# Tuning a minibinder against a Phytophthora DUF6818 protein

A phenylalanine in a loop is the landmark of this site on the target, a DUF6818 domain-containing protein from Phytophthora. The helices around it offer leucines, lysines and more aromatic rings. Every structure and binding effect described here is computed, and none has been measured.

Target sequence: MARERGWSAPETLYMLGPVKQILPFGSNQWNAVQLQYNTGLPNGFSTRDAESIKRKFYALKNTRKPTGDPS

Starting binder, a helical design of 88 residues: MSEEEKRDALQLRLAKEFAEEYKFTPEEKKEMEEKIEKGQKIVKKMNNAPSDEELLMYAIELADVHEEFDKFIDKVLAEKAAEKKKKQ

Co-folded model of the target and the binder:
Amino acid sequence: MARERGWSAPETLYMLGPVKQILPFGSNQWNAVQLQYNTGLPNGFSTRDAESIKRKFYALKNTRKPTGDPS
Amino acid sequence: MSEEEKRDALQLRLAKEFAEEYKFTPEEKKEMEEKIEKGQKIVKKMNNAPSDEELLMYAIELADVHEEFDKFIDKVLAEKAAEKKKKQ
Repeated sequence: MARERGWSAPETLYMLGPVKQILPFGSNQWNAVQLQYNTGLPNGFSTRDAESIKRKFYALKNTRKPTGDPS
Repeated sequence: MSEEEKRDALQLRLAKEFAEEYKFTPEEKKEMEEKIEKGQKIVKKMNNAPSDEELLMYAIELADVHEEFDKFIDKVLAEKAAEKKKKQ
């Protein structure tokens, strides 16, 4: 059963910590992001794999476009 | 050396090793490093963001820069692969 849950705002903000700390370059560094994300996971947050984290990070652009109202 | 400076130096070192392995030209290597440095500047802004809204604003900017970096790398690697096939 495929259960890819959506990302809550707290989960999304937490994910930015490992991503900005590592600034992953290539799949090996996305695996390092996965390790850091899951090692420090707050209570109640689900584990995520590297592909899910990467997909969510790039999907952030879909919430606001750079050419729109940036506030 | 601060933690942020150590991270930045490591990222640039890994980028240089990658560029050497795939035989980037000097211009391709410079562009790669410039894109990495642009991301590093955005991370500094994220670390100083006073609110979650500003943090997310910079995160969107970082994701955009990082996607442009991936497109650049894909383009260079595709060109290197095409050059090899012409020499058959």

All edits are in the binder. Each mutant is made from and compared with the baseline, the best design up to that point.

## D52->N and I73->Q

In binder helix 3, D52 rests on target L13 and I73 grazes target F25. What happens when both become amides?

Prediction: Binding is expected to stay about the same, so the baseline stands. N52 still meets target L13, suggesting that this contact needs no charge, while Q73 only brushes target G26.

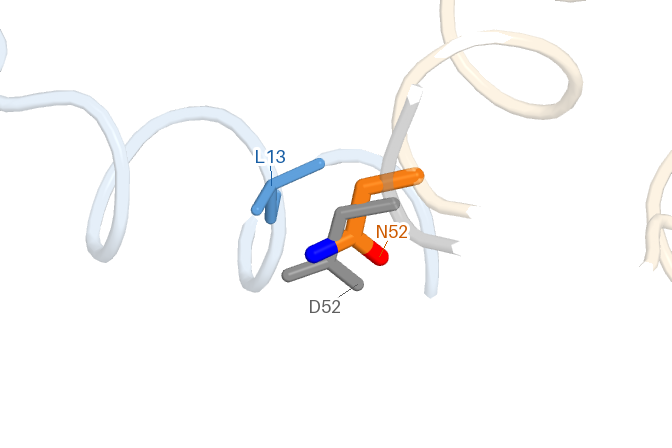
D52->N beside target L13, with the old side chain gray, the new one orange and target residues blue. Only one of the repeated predictions is pictured each time, with dashes for its possible hydrogen bonds; only those that persist from model to model count as bonds in the text.

## R7->H and A15->M

In helix 1, R7 leans on target Q21 and A15 just reaches target F25. How do histidine and methionine fare here?

Prediction: The pair is predicted to diminish binding and is dropped. H7 adds a hydrogen bond to the backbone of target Q21, and M15 settles against target F25. Binder M32 loses that ring and binder V43 loses target L23, so the new contacts may come at the expense of existing packing.

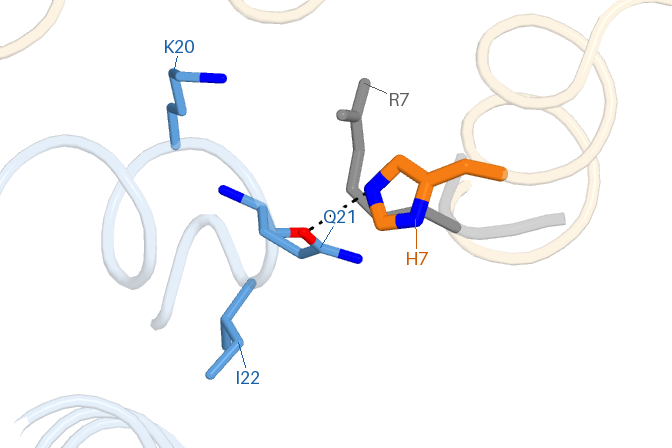
R7->H with target K20, Q21 and I22.

## R7->Y and A63->L

R7 touches target Q21, while A63 in helix 3 lies against target F57. What follows from an aromatic ring at the first position and a larger aliphatic group at the second?

Prediction: These edits are predicted to destabilize the complex, and neither is kept. Y7 still touches target Q21, and L63 reaches target F57, Y58 and K61. The contacts do not explain the loss, though leucine may crowd a spot where the helices sit close.

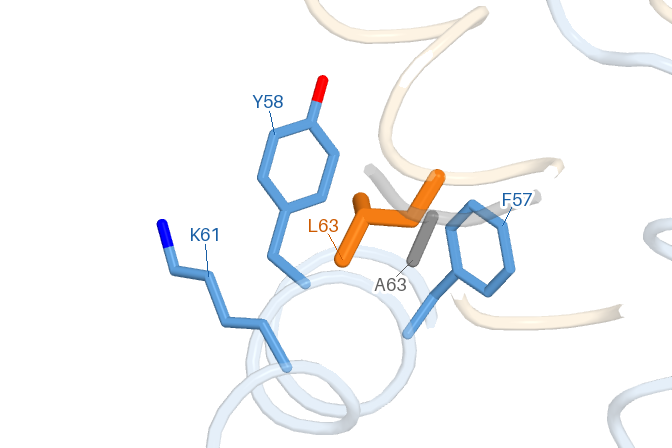
A63->L with target F57, Y58 and K61.

## I60->L and H66->K

In helix 3, I60 contacts target L60, K61 and R64. Binder H66 lies against target F57 and Y58, hydrogen bonding to that tyrosine and the target P24 backbone. What do leucine and lysine change?

Prediction: Diminished binding is predicted, leaving the baseline in place. Binder L60 trades target R64 for T63. K66 keeps the backbone bond but loses the one to target Y58, a plausible cost, although neither edit is tested alone.

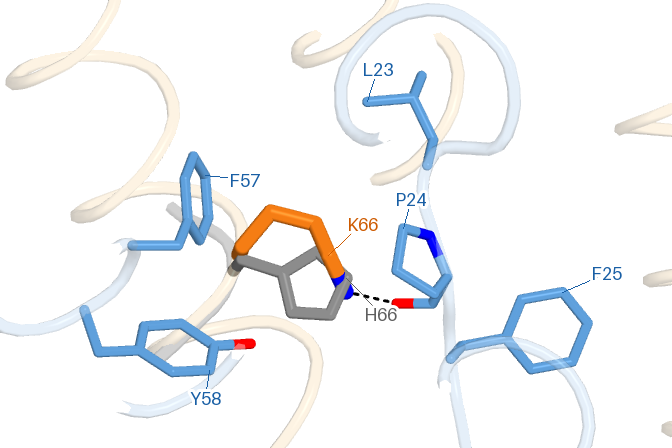
H66->K with target P24, F57, Y58 and their neighbours.

## R7->N and A59->R

R7 sits against target Q21, and A59 in helix 3 against target L16. How does the complex respond to a short amide at 7 and an arginine at 59?

Prediction: The mutant is predicted to destabilize the complex severely and is discarded. It has no reliable bound arrangement, so new contacts cannot be read. A long, charged side chain probably fits poorly where a methyl group met leucine, but the edit at 7 may contribute.

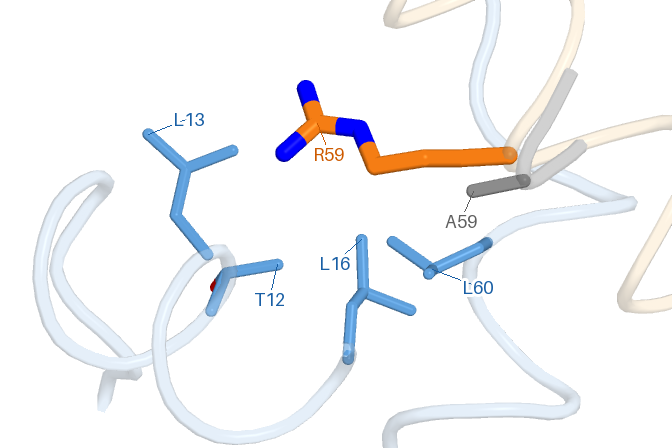
A59->R with target T12, L13, L16 and L60.

## L14->I and H66->N

L14 in helix 1 skims target F25 and Q29. H66 touches target F57 and hydrogen bonds to target Y58 and the P24 backbone. What comes of isoleucine at 14 and a smaller polar residue at 66?

Prediction: Together they are predicted to boost binding, and this mutant becomes the baseline. N66 retains histidine's hydrogen bonds and adds one from its own backbone to target Y58. I14 only grazes target Q29, while binder Q11 gains a bond to the target K20 backbone. The compact amide may let helix 3 seat more closely, though its share is not isolated.

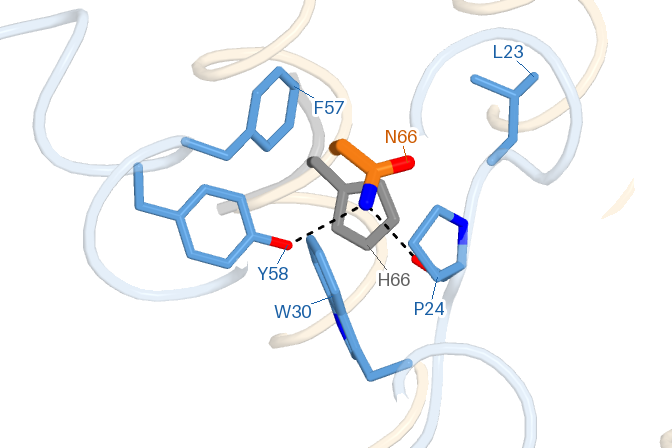
H66->N with target L23, P24, W30, F57 and Y58.

## L55->Y and L56->M

These helix 3 leucines both touch target L13, and L55 also meets target L16. What is the effect of tyrosine and methionine?

Prediction: The edits are predicted to stabilize the complex, and both carry forward. Y55 keeps the leucine contacts and hydrogen bonds to target K20, while M56 reaches target L16 and L60. The pair seems to suit a nonpolar patch edged by lysine, with a flexible chain to fill space and a hydroxyl for the rim.

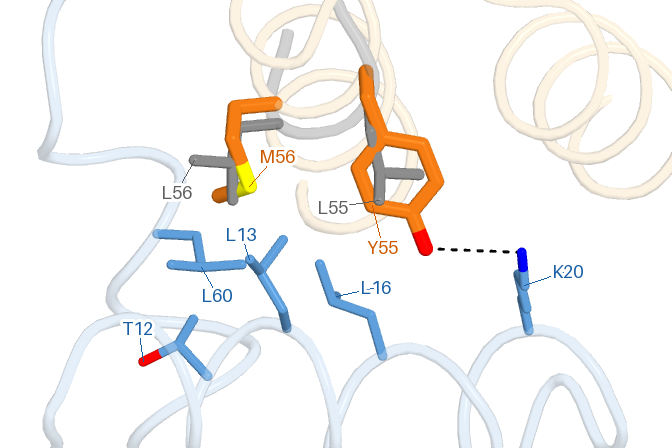
L55->Y and L56->M with target T12, L13, L16, K20 and L60.

## I60->V and A63->E

Binder I60 lies against target L60 and K61, and A63 now touches target F57 and Y58. Where does trimming the first and placing an acid at the second lead?

Prediction: This combination is predicted to diminish binding sharply and is rejected. No dependable binding geometry emerges. Glutamate probably pays a steep price for shedding water against aromatic rings, and the earlier leucine mutant also hints at limited room at 63. Valine may weaken packing too.

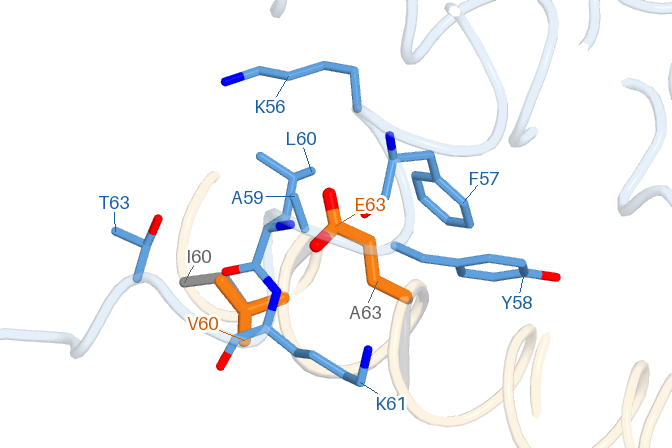
I60->V and A63->E laid onto the baseline's pose, with target F57, Y58, L60, K61 and nearby residues.

## N47->D and D70->E

N47 in helix 2 hydrogen bonds to target K20. D70 in helix 3 forms a salt bridge with target K54 and hydrogen bonds to target W30, Y58 and the G26 backbone. What results from adding a charge at 47 and a methylene at 70?

Prediction: A boost in binding is predicted, and both edits join the baseline. D47 makes a salt bridge with target K20. E70 gives up target G26, keeps its other polar partners and adds packing against target F25 and W30. Charge pairing and longer reach could both contribute.

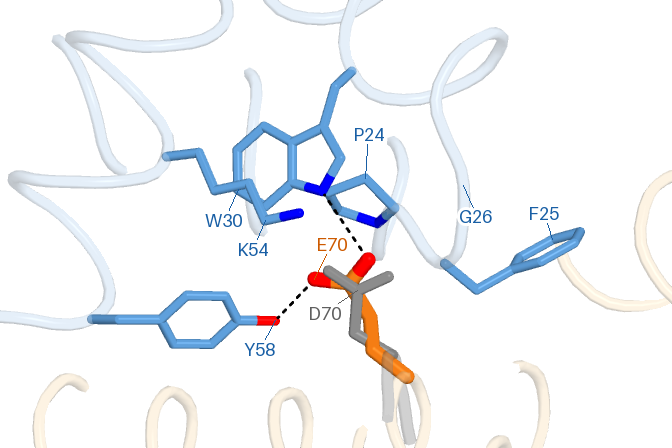
D70->E with target F25, G26, W30, K54 and Y58.

## A59->E and E67->K

In helix 3, A59 faces target L16, while E67 touches target Y58 and pairs with target K61. How do a new acid and a charge reversal play out?

Prediction: They are predicted to destabilize the complex greatly, so the baseline remains. The binder cannot be placed with confidence. Like arginine before it, E59 may be too large and polar for its spot, and K67 could repel target K61.

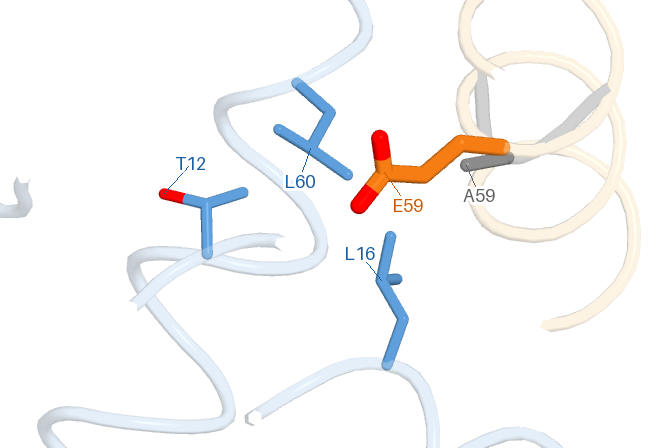
A59->E laid onto the baseline's pose, with target T12, L16 and L60.

## F18->D and I36->K

F18 in helix 1 presses against target F25, and I36 in helix 2 lightly touches target L23. What if both become charged?

Prediction: The change is predicted to diminish binding steeply and is not retained. D18 meets target N28 and hydrogen bonds to target Q29, while K36 stays marginal. Both binder positions 14 and 18 lose target F25, suggesting that a polar contact cannot replace nonpolar cover for this ring. The charges might also disturb the binder's own core.

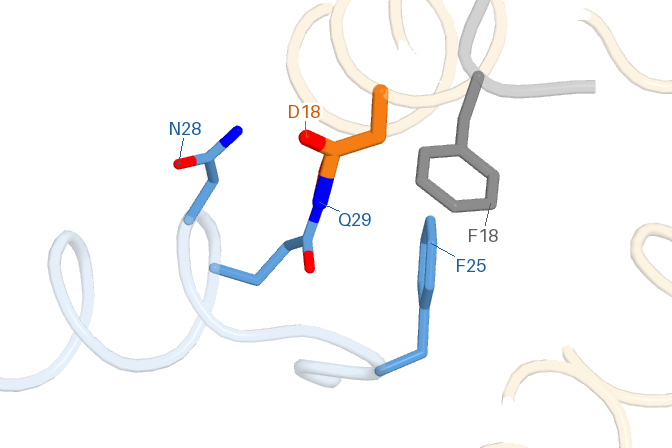
F18->D with target F25, N28 and Q29.

## I36->M and E70->D

I36 brushes target L23. E70 nestles among target F25, W30 and Y58 and pairs with target K54. How does methionine at 36 do alongside a return to aspartate?

Prediction: The complex is predicted to be destabilized, and the baseline holds. M36 only skims target L23 and F25. D70 regains the target G26 backbone but loses packing with target F25 and W30, which suggests that glutamate's extra length matters.

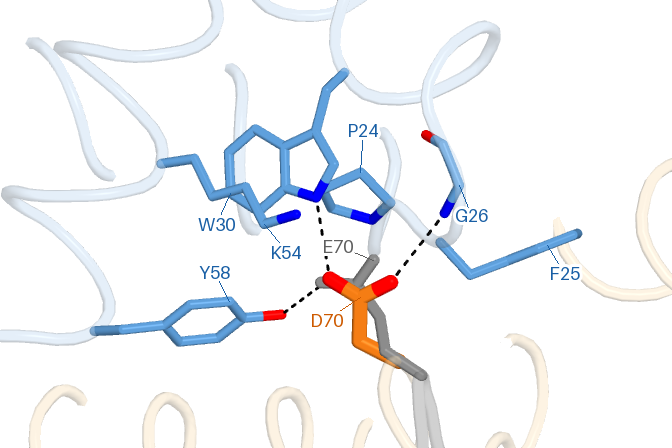
E70->D with target P24, F25, G26, W30, K54 and Y58.

## Y55->L and E70->D

Y55 covers target L13 and L16 and hydrogen bonds to target K20, while E70 engages target F25, W30, K54 and Y58. What happens when both revert to their starting residues?

Prediction: Reverting is predicted to diminish binding, so Y55 and E70 stay. L55 cannot hydrogen bond to target K20. D70 again loses aromatic packing, and here also the salt bridge to target K54. The recurring loss points toward position 70, although aspartate has a companion edit each time.

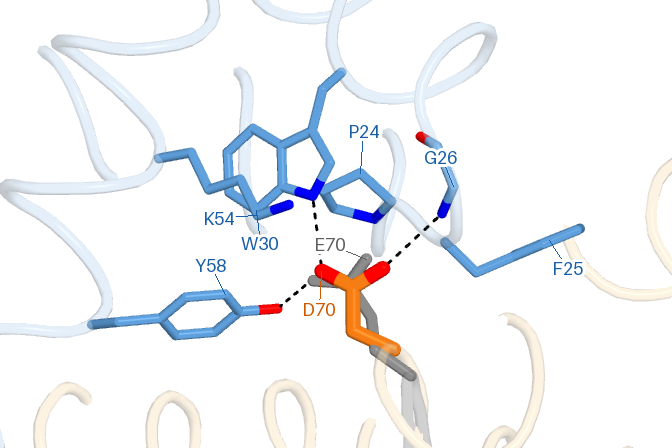
E70->D among target F25, G26, W30, K54 and Y58.

## Q11->D and F18->I

In helix 1, Q11 hydrogen bonds to the backbone of target K20 and Q21 and lies along target I22 and L23. F18 meets target F25. What do aspartate and isoleucine do in their place?

Prediction: A large destabilization of the complex is predicted, and the mutant is set aside. D11 loses the backbone bonds, probably because it is shorter and cannot donate to carbonyls. I18 still touches target F25, but binder A15 no longer does, and binder Y55 loses its bond to target K20. Either edit could be responsible.

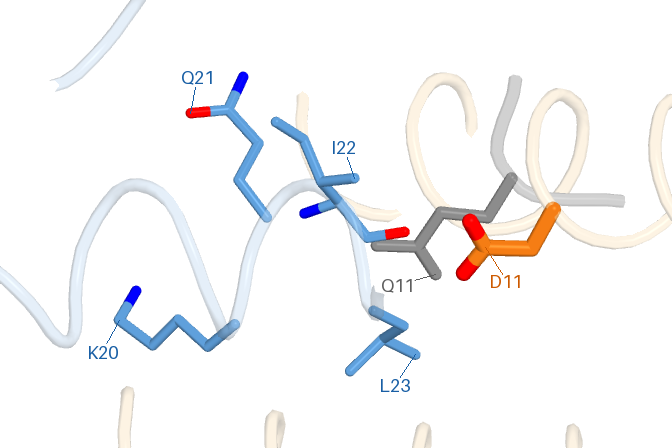
Q11->D with target K20, Q21, I22 and L23.

## E53->N and M56->F

In helix 3, E53 has no consistent partner on the target, while M56 spans target L13, L16 and L60. How do an amide and an aromatic ring compare?

Prediction: Predicted binding is essentially unchanged, and so is the baseline. N53 remains unengaged. F56 keeps target L13 and L16 and exchanges target L60 for T12, so this patch appears to accept more than one large nonpolar shape.

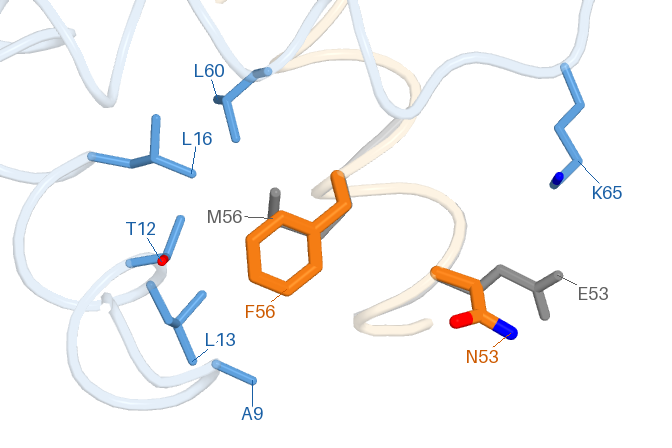
E53->N and M56->F with target T12, L13, L16, L60 and nearby residues.

## Y55->I and E67->F

Y55 contacts target L13, L16 and K20, and E67 touches target Y58 while forming a salt bridge with target K61. What comes of making both nonpolar?

Prediction: The complex is expected to be about as stable as before, and the edits are not adopted. I55 touches only target L13, while F67 lies against target Y58 and K61. The lost polar bonds may be dispensable, or a gain from one edit may offset a loss from the other.

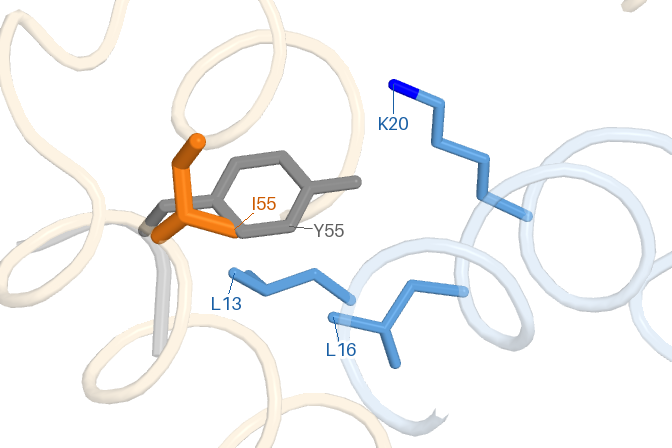
Y55->I with target L13, L16 and K20.

## The resulting design

The best design carries L14->I, N47->D, L55->Y, L56->M, H66->N and D70->E. Together these edits are predicted to boost binding greatly over the start, and the interface is modelled with confidence.

Final sequence: MSEEEKRDALQLRIAKEFAEEYKFTPEEKKEMEEKIEKGQKIVKKMDNAPSDEEYMMYAIELADVNEEFEKFIDKVLAEKAAEKKKKQ

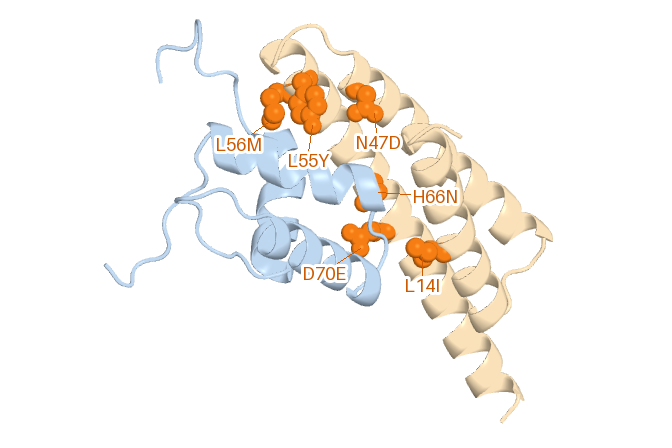
The whole final complex, with the target pale blue, the binder pale orange and side chains that differ from the start as orange spheres.

## What this target wants from a binder

Because edits come in pairs, preferences at single positions are inferences. Along binder helix 3, the predictions favor a compact amide at 66, bonding to target Y58 and the P24 backbone, and glutamate at 70, long enough to lie against target F25 and W30 while pairing with target K54.

Over target L13 and L16, they favor large, mostly nonpolar residues at binder 55 and 56, with some freedom of shape. An acid at binder 47 complements nearby target K20. In helix 1, they favor glutamine at 11 to hold the target backbone, and phenylalanine at 18, which joins binder I14, A15, F69 and I73 around target F25.

The predictions also favor keeping alanine at binder 59 and 63, facing target L16 and F57. They argue against bulk or charge at those positions, a short acid at 11, and replacing the nonpolar cover of target F25 with charge.